# A nanobody against a bacterial SDR family oxidoreductase

A phenylalanine on a β-strand marks this site on the target, a bacterial SDR family oxidoreductase. To one side lies a helix bearing leucines and lysines, and to the other a helix presenting an aspartate and a histidine.

Target sequence: MDLGLKGKVAVVTGGTAGIGLATAQAFIDEGAYVAVCGRHLDLLKTALKQLGNNAFGCQTDMTNENEVYGFARQVNDHFGHIDIWVNNVGASFARKDTWYTGKEIDAHYAVNFKSVVMGSQAAIPYLEKQGGVIINVSSLAARCATSGRATLYGPMKAAVVNYTNTLAGEVAAKGIRVLCIMPGFTLTPLVAQTIAPEELNKQVKSCLLRRPAQPEEIAGPIVFLASQQAAYMDAATIEVSGGRNVTLNPGYSYND

Starting nanobody: QVQLQESGGGLVQAGGSLRLSCTASGRTESLKIMGWFRQAPGKDREFVAAIYLKFGRADNAGSVKGRFTISRDNAKNTVYLQMNSLKPEDTAVYYCAANDVNLGFRERYYDYWGQGTQVTVSS

In silico complex, binder last:
Amino acid sequence: MDLGLKGKVAVVTGGTAGIGLATAQAFIDEGAYVAVCGRHLDLLKTALKQLGNNAFGCQTDMTNENEVYGFARQVNDHFGHIDIWVNNVGASFARKDTWYTGKEIDAHYAVNFKSVVMGSQAAIPYLEKQGGVIINVSSLAARCATSGRATLYGPMKAAVVNYTNTLAGEVAAKGIRVLCIMPGFTLTPLVAQTIAPEELNKQVKSCLLRRPAQPEEIAGPIVFLASQQAAYMDAATIEVSGGRNVTLNPGYSYND
Amino acid sequence: QVQLQESGGGLVQAGGSLRLSCTASGRTESLKIMGWFRQAPGKDREFVAAIYLKFGRADNAGSVKGRFTISRDNAKNTVYLQMNSLKPEDTAVYYCAANDVNLGFRERYYDYWGQGTQVTVSS
């Protein structure tokens, strides 16, 4: 299957680790050019060395409006066009024992929702020149609430799902598709380093596939959604969760 | 490991021209950007010009825009700085710099530095 991505320019925000880096690599493997960003210079340098000659990067805080617009401009200046924009920046904050302050609420909003809006708005002028696609990385947390975890993450990721559909309707005439992906439990290097074995075993039992996803298994669907093979997909949200928390009896076929 | 060797510095009268060269050796296939910085006595080192080796896009500091041109010869692992209409304030040690990622031209991004070559512009 030819995805038609050779020569396309794909931006992956926060593309220096985990799902973002795997997504950037998957675009490179399909013959695209890739731009990534991040706040941490060492991680950004490491990612760019892995991605090679067809990658470009900027040190960028995606919660800072001027830096986001500057990033998009630098990508366009470097490659001459932008065809694909993946809003991948986000963070799940640690569970708190106290209620949130206003500043903490603002921080959750900024990293998980404002970054998506700023990225999308910065991309639209470049995407509309020839048509393109925006892909927003939400989370299973948008659909599947979990008490005892960071309370604000799910609501912000649910806002991303709704924003995807609203924006899709606003930019359709510009030839821009807007899509959302909801990853489930993904074994990024950070998660692999920090998760206790008993917690890993507990979480995988809630997945019908009885394992976490690898970052590449989230990246593949993202790259497909960006491709010409997905040209009729718009305002769609795709769950990539290994069937996590979709049935009340997930152990049935395993005789649990 | 990359080593950078500058050449072409010297003494020139104001209004004159000079061409600097910087040749990279070692693991040069990893290099993505090469450029020039300069440092006058008692002043901080400042950006002069840089170029993306694959894509050829270049940028110059405002103070040398229109007078200096950076170019590359990838077959020779060499970049050049053509300096025209030289002024006494261009007097400095000129350093070649390189890095192995496409990050832009900020000084802190460069991992490899040459020893420098003196350019002196007499009035």

Numbering runs sequentially along each chain rather than following an antibody scheme. All structures and binding effects here are computed, and none has been measured. Each mutant is built on the current lead, the best design so far, and compared with it.

## 1. R57S

With R57S, this binder is predicted to grip the target far worse. In CDR2, R57 lies against the target's D77 and H78, and with serine the model finds no reliable placement for the nanobody. Arginine's reach, and perhaps its charge near the aspartate, seem to matter. The starting design remains the lead.

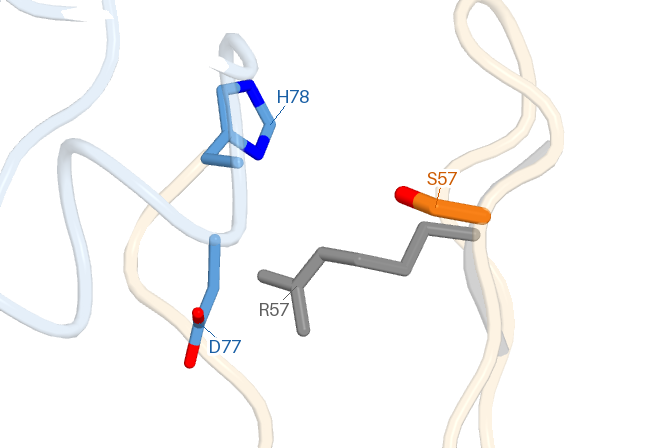
R57S beside target D77 and H78, with the old side chain gray, the new one orange and target residues blue. Only one of the repeated predictions is pictured each time, with dashes for its possible hydrogen bonds; the discussion ignores those that don't recur across predictions.

## 2. D100E and Y110F

When it comes to D100E and Y110F, both in CDR3, predicted binding gets better. Glutamate keeps the salt bridge that aspartate makes with target K49, possibly with more slack from its extra methylene. Neither ring at position 110 touches the target steadily. The swaps cannot be credited separately, and both enter the current lead.

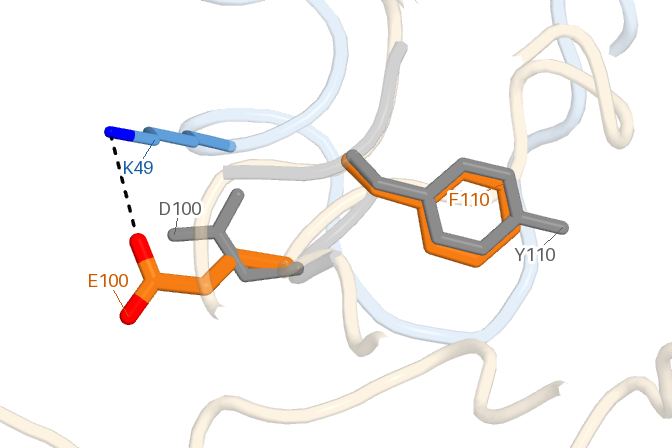
D100E and Y110F, shown with target K49.

## 3. Y52P and N102Y

Adding Y52P and N102Y should make binding far weaker. The binder's Y52, in CDR2, rests against target F56 and H78. Its N102, in CDR3, touches F56, hydrogen-bonds to the backbone of target N53 and A55, and pairs backbone to backbone with target G57. The mutant has no dependable modelled position, and either swap could be responsible. Both are dropped.

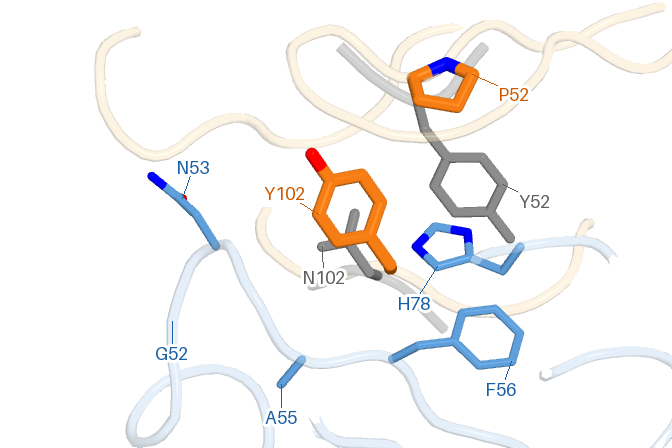
Y52P and N102Y near target N53, A55, F56 and H78.

## 4. N102R

The N102R mutation severely compromises predicted affinity, again leaving the binding mode uncertain. Asparagine's short amide can both donate and accept hydrogen bonds along the target's backbone. The long, charged arginine side chain only donates, and probably cannot fit the same space. The lead keeps N102.

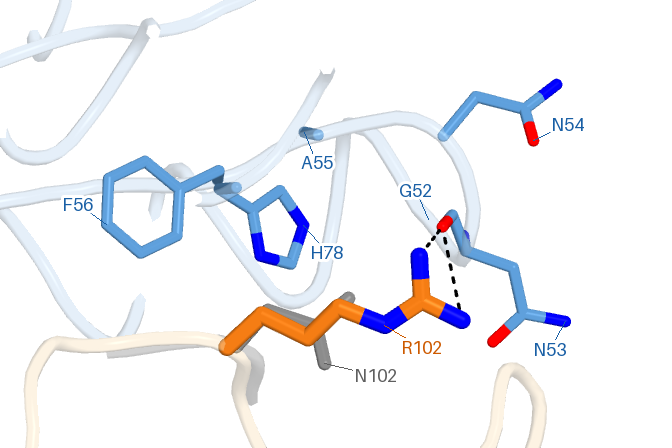
N102R beside target N53, A55 and F56.

## 5. Y109D

With Y109D, the modelled grip is far worse. In CDR3, Y109 leans on target L41 and hydrogen-bonds to Q59, whereas aspartate only grazes L41 and K45. The binder's R106 picks up a bond to Q59, but this apparently cannot offset putting a short, charged group beside a leucine. The swap is discarded.

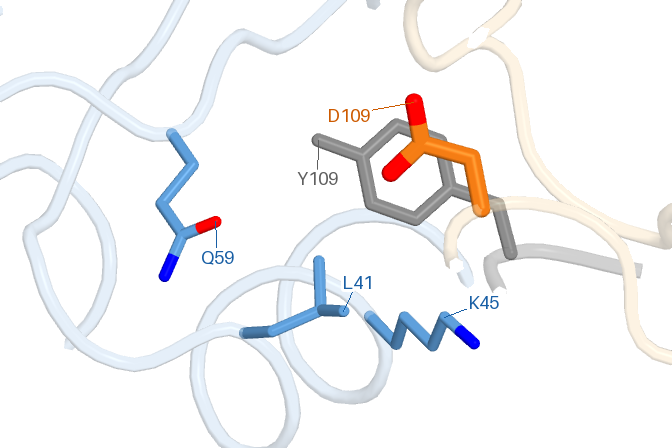
Y109D with target L41, K45 and Q59.

## 6. Y52S

For Y52S, predicted binding gets much worse. Serine loses the ring's contact with target F56 and only brushes H78. The binder's N102 gains contact with H78, but the hydrogen bond from its K32 to target N53 and the salt bridge from its E100 to K49 disappear. The ring may therefore help seat the other loops, and it stays in the lead.

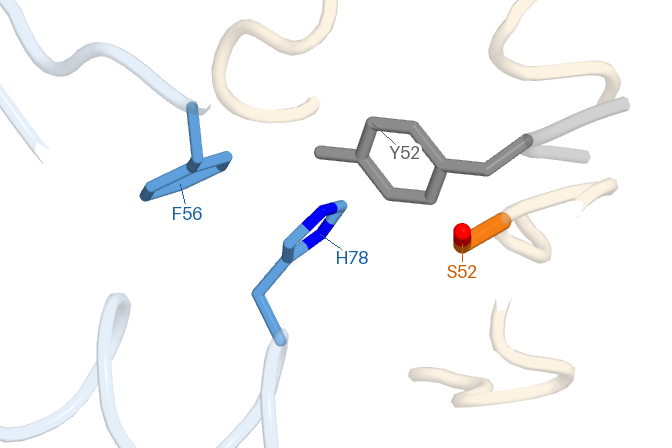
Y52S facing target F56 and H78.

## 7. K32R

Adding K32R should make binding tighter. This CDR1 position touches and hydrogen-bonds to target N53 with either side chain, and the binder's N102 now gains a further hydrogen bond to N53. Arginine's broad guanidinium group may hold that loop residue in a better orientation. R32 joins the current lead.

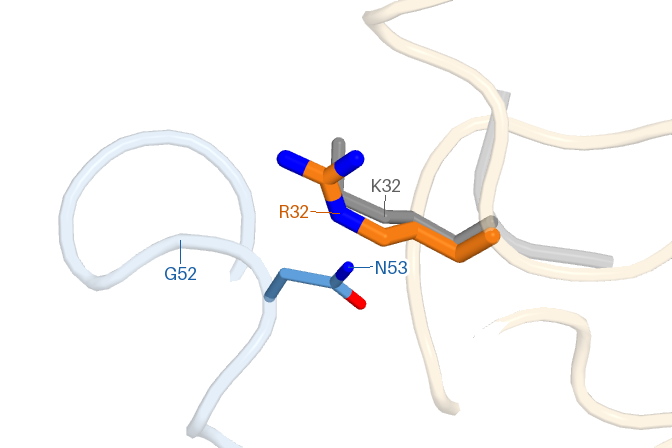
K32R next to target G52 and N53.

## 8. V101W

The V101W mutation sharply lowers predicted affinity. In CDR3, valine nestles against L48 and K49 of the target helix, while tryptophan meets K45 instead. The salt bridges from binder E100 to K49 and from D111 to K45 are lost, as is the contact of binder L103 with target C58. The bulky indole probably pushes the loop out of place, so valine stays.

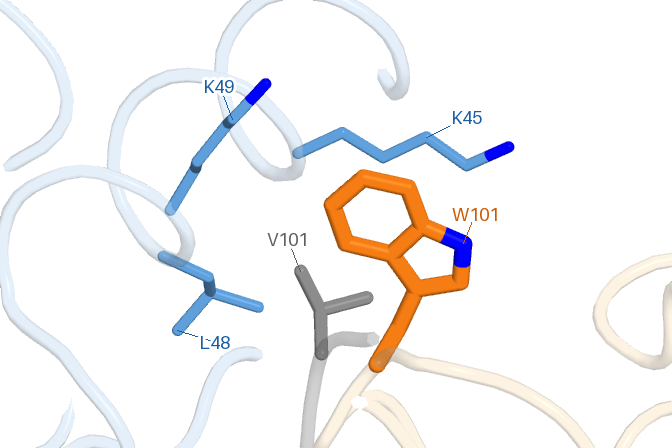
V101W against target K45, L48 and K49.

## 9. K54R and R57S

With K54R and R57S in CDR2, the binder is expected to hold the target far less well. R54 keeps lysine's contact with target N53 and adds a hydrogen bond to N54. S57, however, loses target D77 and scarcely reaches H78. Its earlier showing makes R57S the likelier cause, though K54R is never tested alone. Neither is kept.

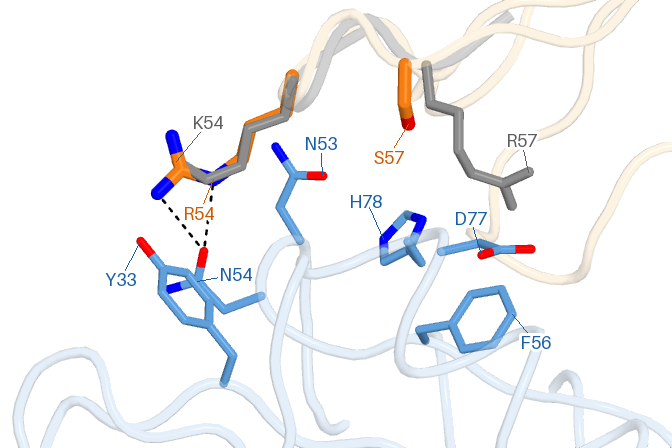
K54R and R57S near target N53, N54, D77 and H78.

## 10. Y109H

With Y109H, computed binding gets worse. Histidine lacks tyrosine's bond to target Q59 and only skims L41 and K45. The binder's L103 gains L41 but loses C58, and its N102 gains H78. A smaller, more polar ring seems a poor cover for the target's leucine, and the lead is unchanged.

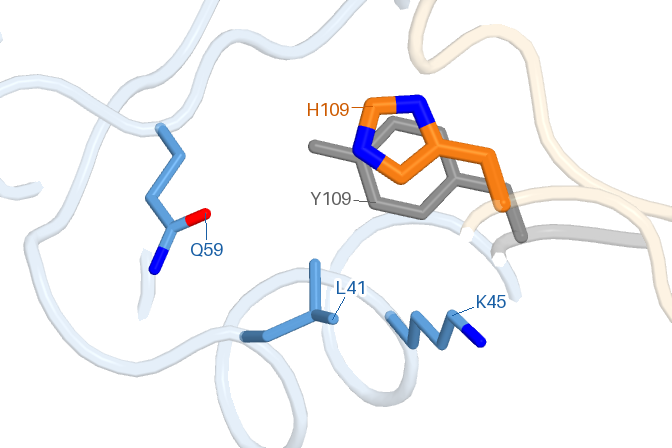
Y109H with target L41, K45 and Q59.

## 11. Y52G

Adding Y52G should weaken binding greatly. Glycine makes no steady contact where tyrosine meets target F56 and H78. The binder's N102 again reaches H78, but its F55 loses H78, E100 loses K49 and L103 loses C58. As with serine, removing the ring appears to unsettle the wider interface. Y52 is retained.

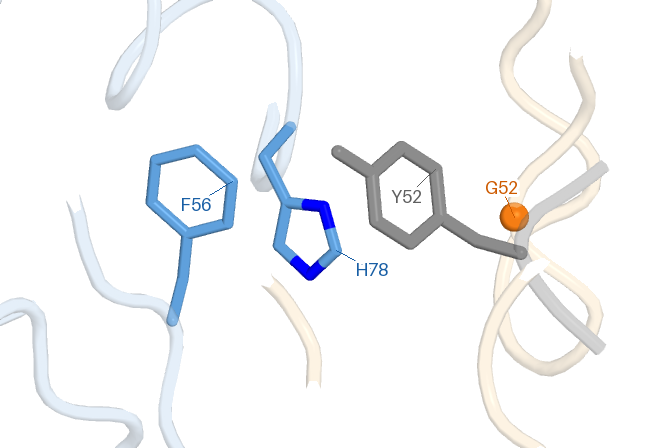
Y52G facing target F56 and H78.

## 12. Y109L

The Y109L mutation boosts predicted affinity. Leucine gives up the hydrogen bond to target Q59 but stays against L41. The binder's R106 takes over Q59, and its L103 also reaches L41. Those gains appear with aspartate and histidine respectively, so neither seems sufficient alone. Firm nonpolar contact with L41 is the likelier requirement. L109 enters the current lead.

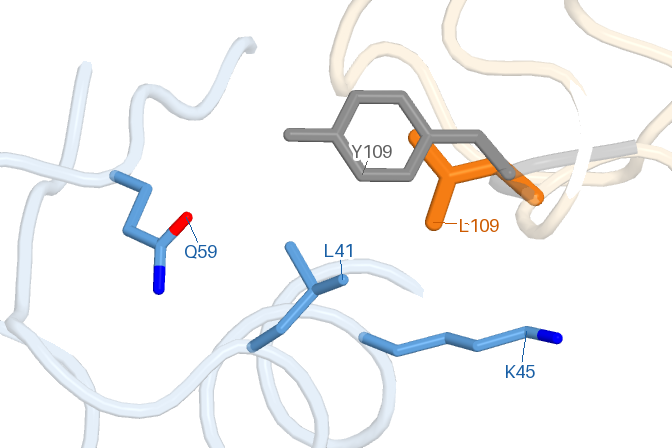
Y109L with target L41, K45 and Q59.

## 13. F55I and G104P

With F55I and G104P, the predicted grip is worse. In CDR2, F55 spans target Y33, H78 and F79, of which isoleucine keeps only H78. In CDR3, proline touches target F56 and C58, where glycine has no steady contact.

The binder's R57 gains contact with H78 and a bond to the D77 backbone. However, hydrogen bonds from binder K54 to N54 and from N102 to N53 vanish, along with V101's contact with K45. Either swap may contribute, and both are set aside.

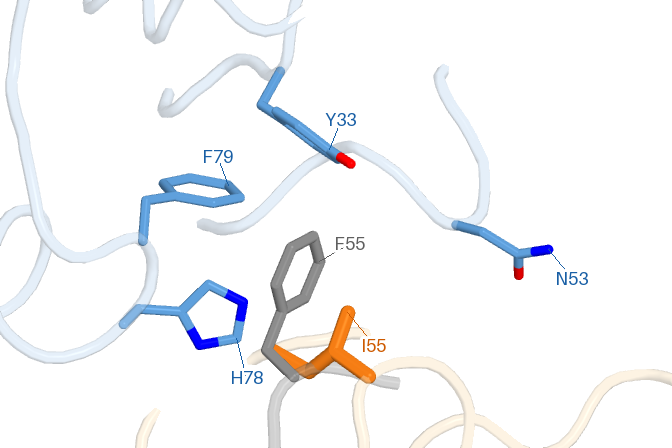
F55I near target Y33, H78 and F79.

## 14. R32W and L103I

For R32W and L103I, predicted binding gets far worse, and the model cannot settle on a docked arrangement. The lead's R32 bonds to target N53, while its L103, in CDR3, fits among target L41, L44, K45, L48, G57 and C58. Tryptophan may be too bulky, or isoleucine's branch may sit badly, but the effects cannot be separated. Neither carries forward.

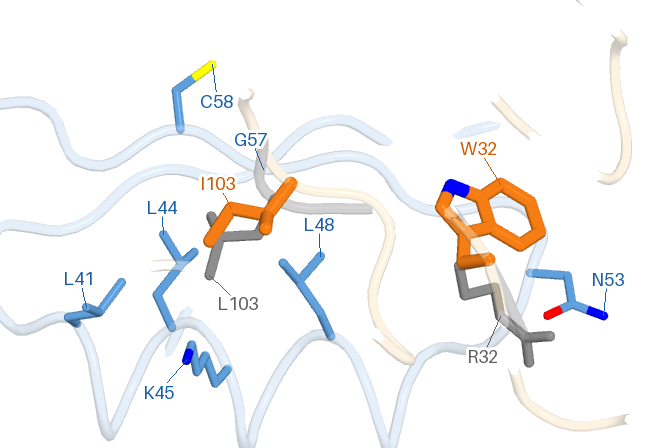
R32W and L103I with target N53, L41, L44 and L48.

## 15. A58T and G104P

Adding A58T and G104P should make binding weaker. Binder position 58, in CDR2, has no steady target contact before or after. P104 again meets target F56 and C58. The binder's N102 gains H78 but loses a bond to N53, and its L103 loses L41 and K45. Proline may distort CDR3, although it is never tested alone. The lead stands.

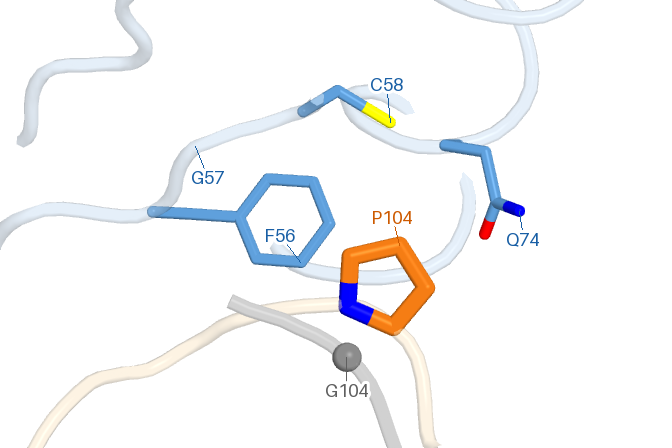
G104P beside target F56, G57 and C58.

## The best design

The best design is mutant 12, which carries K32R, D100E, Y109L and Y110F. It is predicted to bind far better than the starting nanobody, with a confidently modelled interface.

Final sequence: QVQLQESGGGLVQAGGSLRLSCTASGRTESLRIMGWFRQAPGKDREFVAAIYLKFGRADNAGSVKGRFTISRDNAKNTVYLQMNSLKPEDTAVYYCAANEVNLGFRERLFDYWGQGTQVTVSS

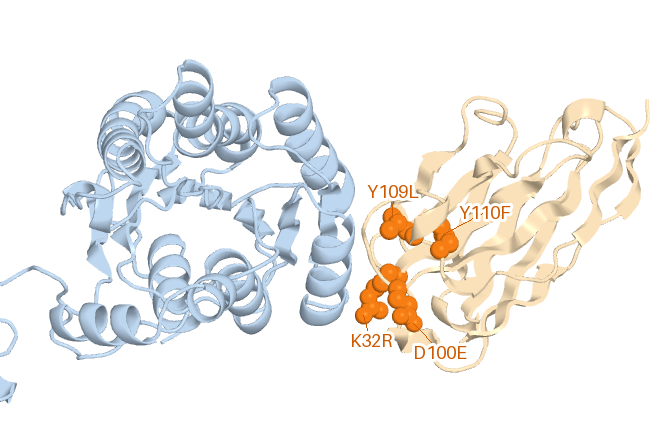
The final complex, with the target pale blue, the binder pale orange and side chains that differ from the start as orange spheres.

## What this target wants

In CDR3, the predictions favor a compact asparagine at 102, bonded to the target's backbone, with V101 and L103 against the leucine-bearing helix. Position 109 does best with leucine covering target L41. The better models also keep the acidic E100 and D111 paired with target K49 and K45.

In CDR2, they favor the ring of Y52 against target F56 and H78, and the long R57 beside D77. Binder F55 against target Y33, H78 and F79 looks worth keeping, on less direct evidence. In CDR1, arginine at 32 is preferred to lysine beside target N53.

The predictions argue against tiny side chains at binder positions 52 and 57, bulky ones at 101 and 102, and aspartate or histidine at 109. Proline at 104 is suspect, since both mutants carrying it fare worse despite its added contacts.